How can one small protein suit a surface that mixes oily patches with charges of both signs? This site, on a Nudix hydrolase domain-containing protein from Actinomycetes, sets aromatic and aliphatic side chains beside acidic loops and scattered basic groups. A binder, here a 64-residue minibinder, has to cover the nonpolar patches without leaving nearby polar groups short of partners.

Target sequence: MTDKHLVYCWIERDGQVLFLRRGPGVFLGGKWELPGGTVEPGEAHEAAAVREVAEETGLTVRLLGERSRTSWPDVDGRELTIHARIYTAEEQGRGEVVLNPAEHQEFTWIAPERVAGLDAAEHFRQQR

Starting design: SREEAILRMLKANKREANERVAEYEKLLGSDSPEAKAAKRRAKRAVDDYIDGLIFYGPILLENQ

This is the structural model for those sequences.
Amino acid sequence: MTDKHLVYCWIERDGQVLFLRRGPGVFLGGKWELPGGTVEPGEAHEAAAVREVAEETGLTVRLLGERSRTSWPDVDGRELTIHARIYTAEEQGRGEVVLNPAEHQEFTWIAPERVAGLDAAEHFRQQR
Amino acid sequence: SREEAILRMLKANKREANERVAEYEKLLGSDSPEAKAAKRRAKRAVDDYIDGLIFYGPILLENQ
């Protein structure tokens, strides 16, 4: 039985939030997501969030607080539970977003009220 | 139905992840190119299963 922990960052710039679009060659290509990823063994959730943002976007952020937590069980058993946390994060400086094209094909700064219309996972679209 | 197709896809991803993990586990303790490749395949398959659960899991839970 293994729990998996994912962390994501809600980063606003001029009232708009950063979303990344998954690359066409990866599973669920073309879907949008917040910057983030899996917490590594022995890694603090907050450290993972900062690391994933840096790896995926080149941005350096400071976490301001936790926005939400969501959990999903395994589809046909209780062998795996997924836990996701979304943090509000503040940029340290104003850098250029630089993507890894093997993972993400584009990014957008989008008004929070338009996030619900993105082709993205439910827990991202439910953010305020 | 859409929900049946989603469930089939998630179960296939779970089976793939289990198979790739099992292949890697046979090579634990090795630092060979084969062991490294098996580790990468297992990680990718597990990540794909997790991503599927994140995107589609809530839809299936509404029907539980």

All structures and binding effects described here are computed, not measured. Each design is compared with the reference, meaning the best design so far, and its mutations carry forward only if it becomes the new reference.

## Positions 7, 14 and 52

Do L7F, K14N and G52F leave binding unchanged? No, predicted binding goes down, and no reliable complex emerges. In the reference, the first helix rests Leu7 on target Val75 and pairs Lys14 with target Asp74, Asp76 and Glu79. Asparagine cannot form those salt bridges, and a ring replacing binder Gly52 may crowd target Phe27 and Leu28, but no single cause is isolated.

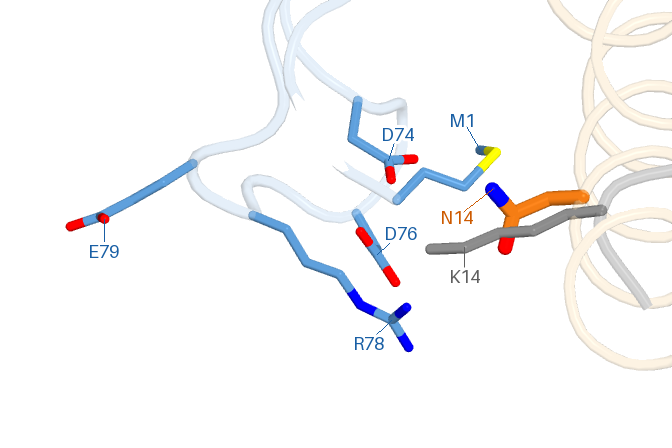
K14N near target Asp74, Asp76 and Glu79, with the old side chain gray, the new one orange and target residues blue. In every panel, a dashed line is a polar contact in that particular model; the text goes by what most predictions agree on, which may be fewer bonds.

## Positions 13 and 54

Are N13M and I54W likely to strengthen binding? No, they are predicted to be about neutral. Binder Met13 settles against target Phe27. On the second helix, Trp54 keeps isoleucine's contact with target Leu6 and trades Trp72 for Tyr8, Ala84, His123 and Phe124. There seems to be room for a large ring, but no evident reward.

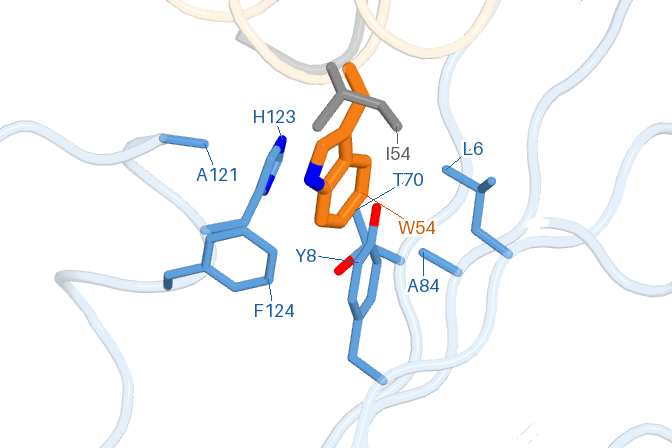
I54W among target Leu6, Tyr8, His123 and Phe124.

## Position 55

Does F55K compromise binding relative to the reference? Yes, it is predicted to, and the binder can no longer be placed with confidence. Binder Phe55 lies against target Leu28, Lys31, Ala120 and Ala121. Lysine probably sacrifices that aromatic packing while bringing a positive charge near the target's own lysine.

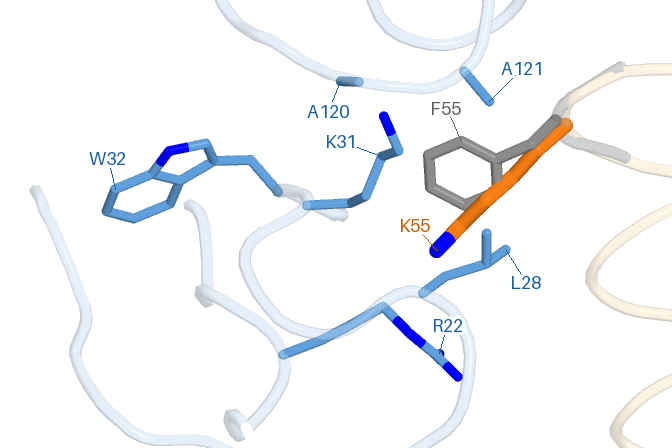
F55K laid onto the reference's pose, with target Leu28, Lys31, Ala120 and Ala121.

## Position 47

How does D47K rate as a modification? Most likely beneficial for predicted binding, and this design becomes the reference. Binder Asp47 has no steady partner, and Lys47 sits near the like charge of target Arg22, so local contacts do not explain the gain. It may be indirect: binder Lys43 gains a salt bridge to target Glu40, although binder Lys14 loses one to target Glu79.

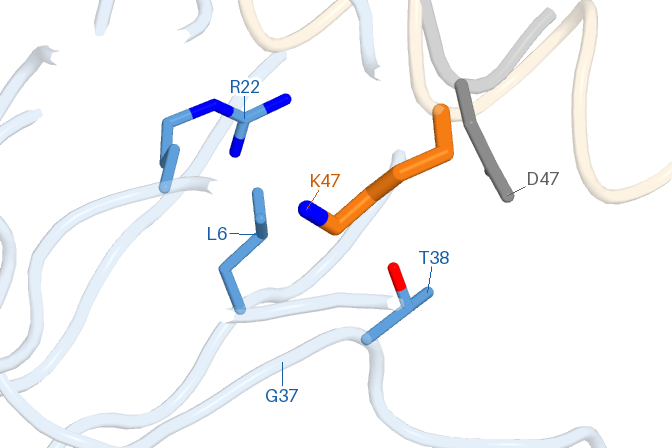
D47K near target Leu6, Arg22 and Thr38.

## Positions 7 and 18

Would the L7S, N18D design be a stronger or a weaker candidate? Weaker, the prediction suggests. Binder Leu7 and Asn18 only graze target Val75 and Met1, and their replacements hold no lasting contact. The cost may lie elsewhere, as binder Lys43 loses target Glu40 and binder Tyr49 loses its hydrogen bond to target Asp74.

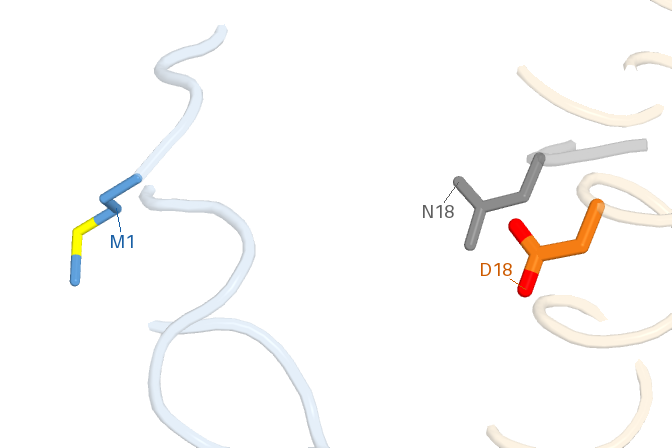
N18D with target Met1.

## Positions 44, 53 and 54

Do R44H, L53M and I54V leave binding unchanged? Yes, predicted binding is about the same. The binder gives up Arg44's salt bridge to target Glu103, and its smaller Val54 only brushes target Trp72, while its Met53 adds a backbone hydrogen bond to that tryptophan. The binder also shifts, and gains and losses may cancel.

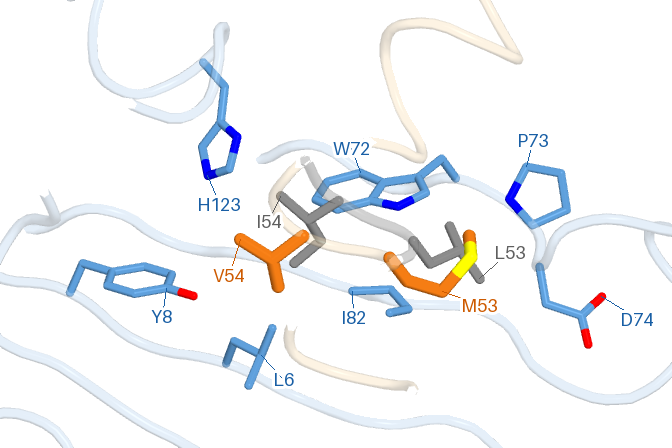
L53M and I54V near target Trp72, Asp74 and Ile82.

## Asparagine at 47

Is K47N likely to strengthen binding? No, it is expected to weaken it. Binder Asn47 removes the like-charge pairing with target Arg22 and just reaches target Thr38, but the bridge from binder Lys43 to target Glu40 disappears. Lysine's advantage therefore seems to go beyond removing the original acid.

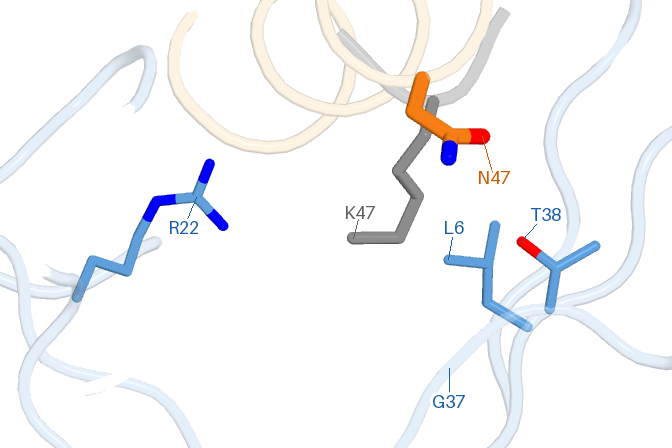
K47N near target Arg22 and Thr38.

## Positions 13 and 50

Do N13M and I50D compromise binding? Yes, according to the prediction. Binder Ile50 covers Lys4, Leu6 and Ile82 on the target's strands. Aspartate forms a salt bridge to target Lys4 and a hydrogen bond to Thr38 but leaves Ile82, while binder Met13 again meets target Phe27. Burying a carboxylate here may cost more than those polar bonds repay.

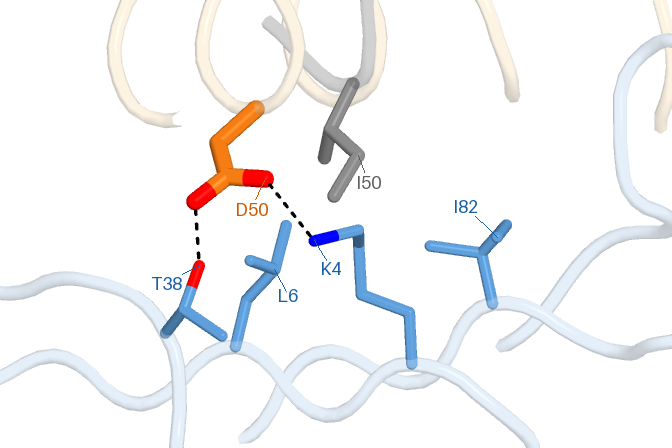
I50D with target Lys4, Leu6, Thr38 and Ile82.

## Positions 15, 43 and 64

How do R15K, K43N and Q64N rate together? Most likely harmful to modelled binding. Of the three original binder residues, only Lys43 steadily engages the target, through Glu40. Asparagine loses that salt bridge and the binder moves, making this mutation the likeliest cause, though it is not tested alone.

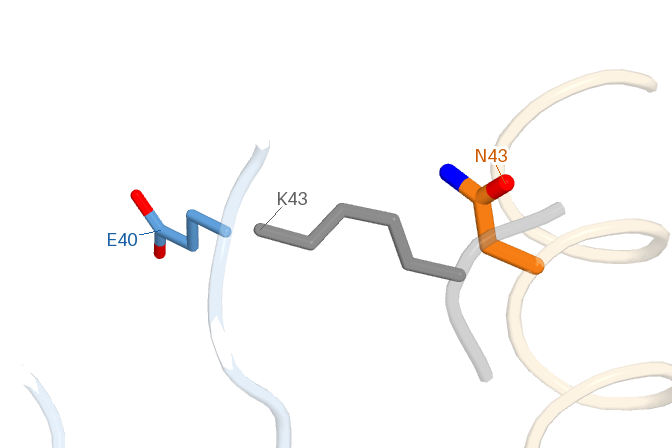
K43N with target Glu40.

## Positions 7, 53 and 54

Would L7A, L53E and I54R make a stronger or a weaker candidate? Weaker, it seems from the computation. Binder Arg54 gains a hydrogen bond to target Tyr8 and a salt bridge to Glu33. Binder Glu53 bonds to the backbone of target Val75, which binder Ala7 still only skims. However, the glutamate puts negative charge beside target Asp74, where leucine simply packs, and that repulsion may outweigh the new bonds.

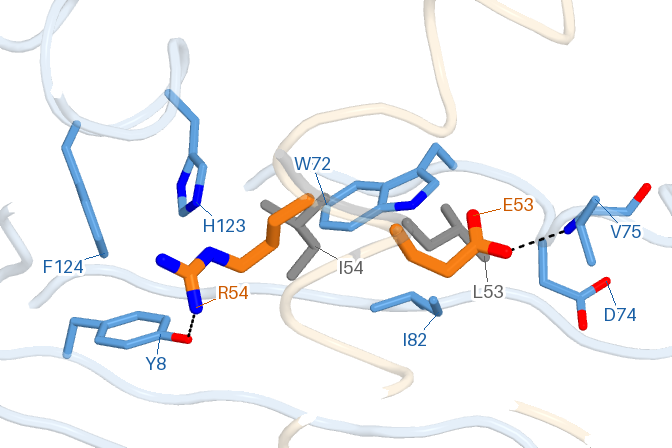
I54R and L53E among target Tyr8, Trp72, Asp74 and Val75.

## Positions 18 and 51

Do N18E and D51S leave binding unchanged? No, computed binding falls. Binder position 18 has little contact to lose, whereas Asp51 forms a salt bridge with target Arg22. Short, neutral serine cannot replace it, and the binder shifts. The missing charge pair is the more plausible explanation.

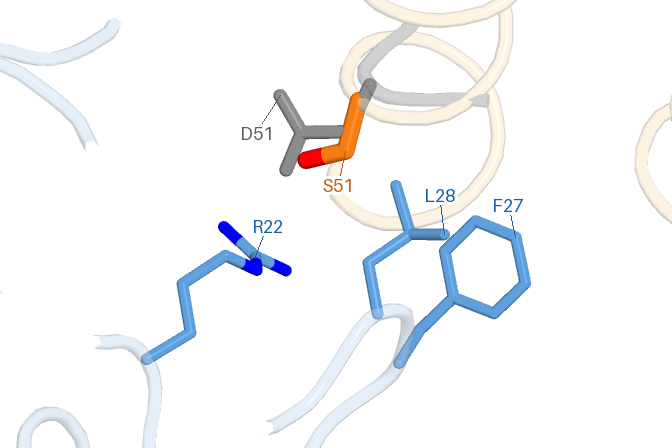
D51S near target Arg22, Phe27 and Leu28.

## Positions 47 and 58

Are K47L and P58V likely to strengthen binding? No, they probably weaken it, by the prediction. Binder Leu47 finds no stable partner, while Val58 meets target Glu122 in place of proline's light touch on Trp72, and the binder repositions. The result fits a preference for lysine at 47, though losing proline may also matter.

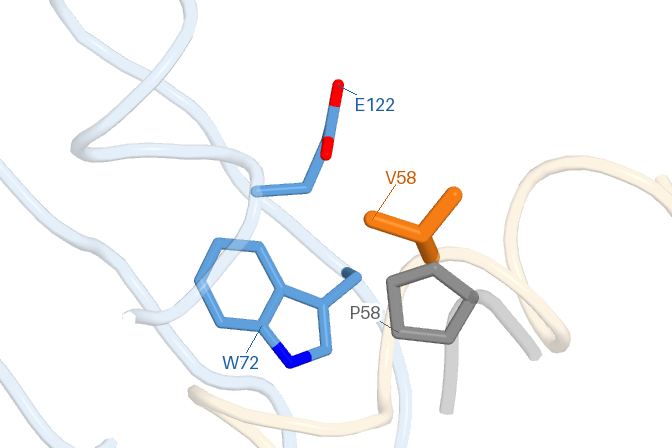
P58V with target Trp72 and Glu122.

## Positions 54 and 57

Do I54E and G57V compromise binding? No, they are a predicted improvement, and this design becomes the reference. Binder Glu54 keeps isoleucine's contact with target Trp72 and hydrogen-bonds to Tyr8 and His123, whose polar groups suit a carboxylate. Binder Val57 adds packing against target Trp72 and Pro73 that glycine lacks. Either could help, as could a shift that pairs binder Arg8 with target Asp76 while breaking the bridge from binder Lys14 to target Asp74.

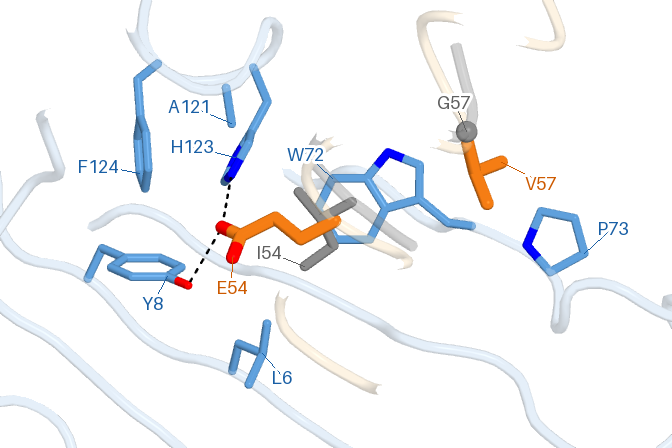
I54E and G57V near target Tyr8, Trp72, Pro73 and His123.

## Positions 44, 50 and 62

How do R44K, I50F and E62V rate? Most likely harmful to predicted binding. Binder Lys44 keeps the charge but loses arginine's bridge to target Glu103. Binder Phe50 stays on target Lys4 but leaves Leu6 and Ile82 for Leu80, suggesting that the ring fits poorly. Binder position 62 has no steady contact in either form.

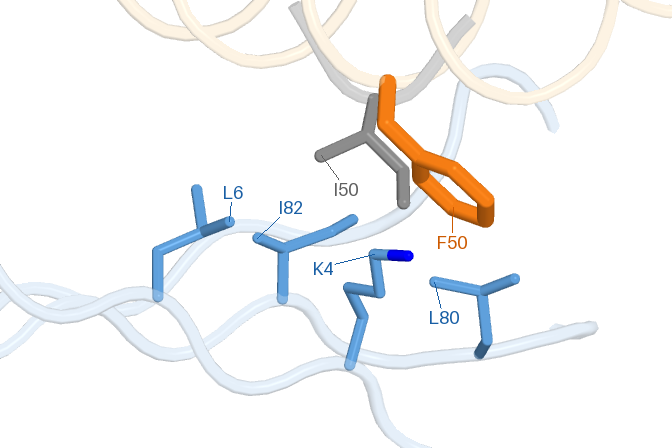
I50F among target Lys4, Leu6, Leu80 and Ile82.

## Positions 50, 61 and 62

Would I50V, L61K and E62R make a stronger or a weaker candidate? Stronger, the prediction suggests, and all three enter the reference. Binder Val50 retains target Lys4, Leu6 and Ile82. Binder Lys61 now reaches target Pro73, and binder Arg62 lightly meets target Glu122. Elsewhere, binder Pro58 rests on that glutamate and binder Lys43 bridges to target Glu40. Added positive charge may suit this acidic neighbourhood, but the contributions cannot be separated.

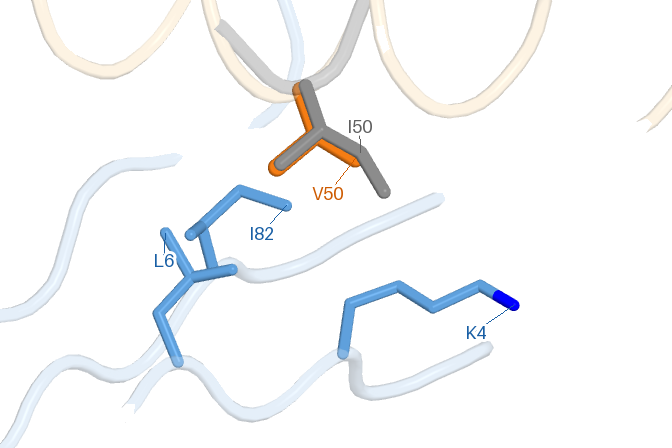
I50V with target Lys4, Leu6 and Ile82.

## Isoleucine at 54

Does E54I leave binding unchanged? No, predicted binding goes down. The restored isoleucine lies against target Leu6, Trp72 and Ile82 but cannot hydrogen-bond to Tyr8 or His123. This lone reversal indicates that glutamate contributes in its own right, probably through those bonds.

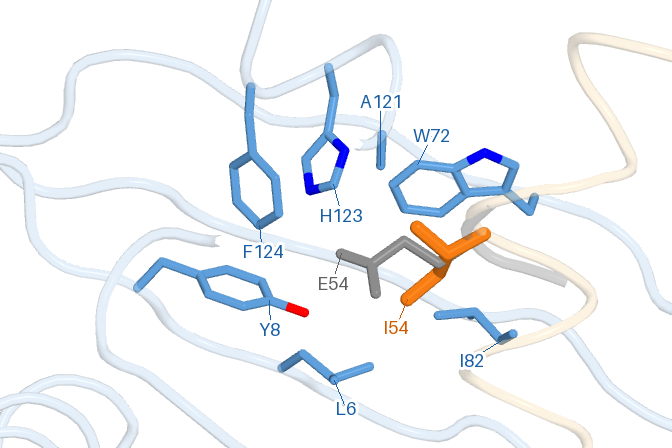
E54I among target Leu6, Tyr8, Trp72, Ile82 and His123.

## Valine at 54

Is E54V likely to strengthen binding? No, it is predicted to weaken it. Valine holds only target Trp72, losing glutamate's hydrogen bonds, and binder Lys43 and Arg44 lose their salt bridges too. A small nonpolar group seems a poor substitute.

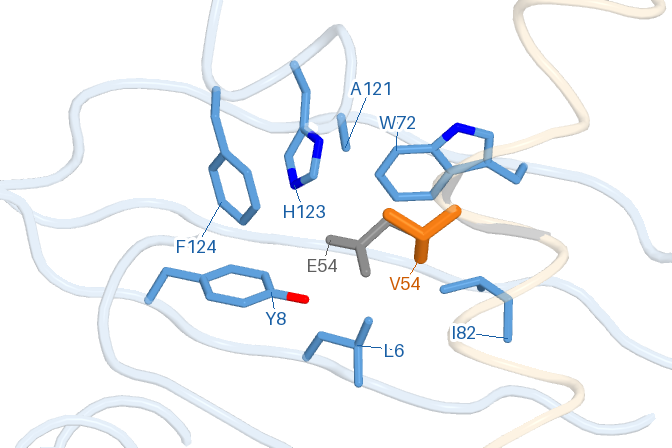
E54V near target Tyr8, Trp72 and His123.

## What does this target want?

The best design overall carries D47K, I50V, I54E, G57V, L61K and E62R. Its predicted binding is far better than the starting design's, and its interface is modelled with confidence.

Final sequence: SREEAILRMLKANKREANERVAEYEKLLGSDSPEAKAAKRRAKRAVKDYVDGLEFYVPILKRNQ

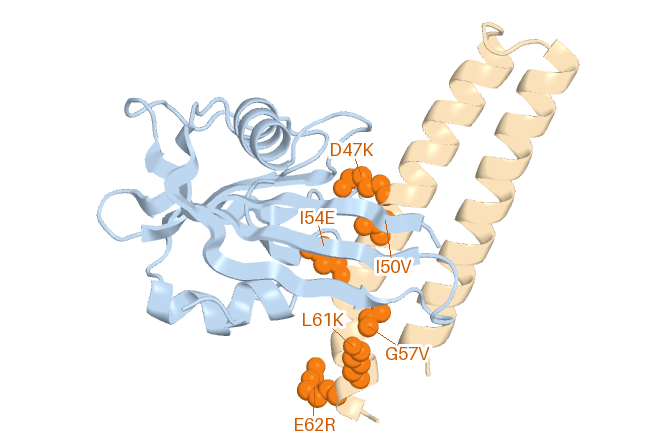
The final complex, with the target pale blue, the binder pale orange and side chains that differ from the start as orange spheres.

The predictions favor a second helix that combines nonpolar packing with well-placed polar groups. It offers aromatic Phe55 to the target patch around Leu28, a branched aliphatic residue at 50 to target Leu6 and Ile82, an uncharged residue at 53 beside target Asp74, and Val57 to target Trp72 and Pro73. Among these, binder Glu54 does better than isoleucine or valine, apparently by bonding to target Tyr8 and His123, while binder Tyr49 bonds to target Asp74.

Around that core, the predictions favor matched charges. Binder Arg8 and Lys11 face the target's acidic loop from Asp74 to Glu79, and binder Lys43, Arg44 and Asp51 pair with target Glu40, Glu103 and Arg22 respectively. Lysine is preferred at binder position 47, though its own contacts do not show why.

The clearest binder changes to avoid are lysine at 55, asparagine at 47 and aliphatic replacements for Glu54. Combined mutations also cast doubt on aspartate or phenylalanine at 50, bulk at 52, an acid at 53, and removing the charges at 43 or 51. Extra contacts alone do not ensure better predicted binding.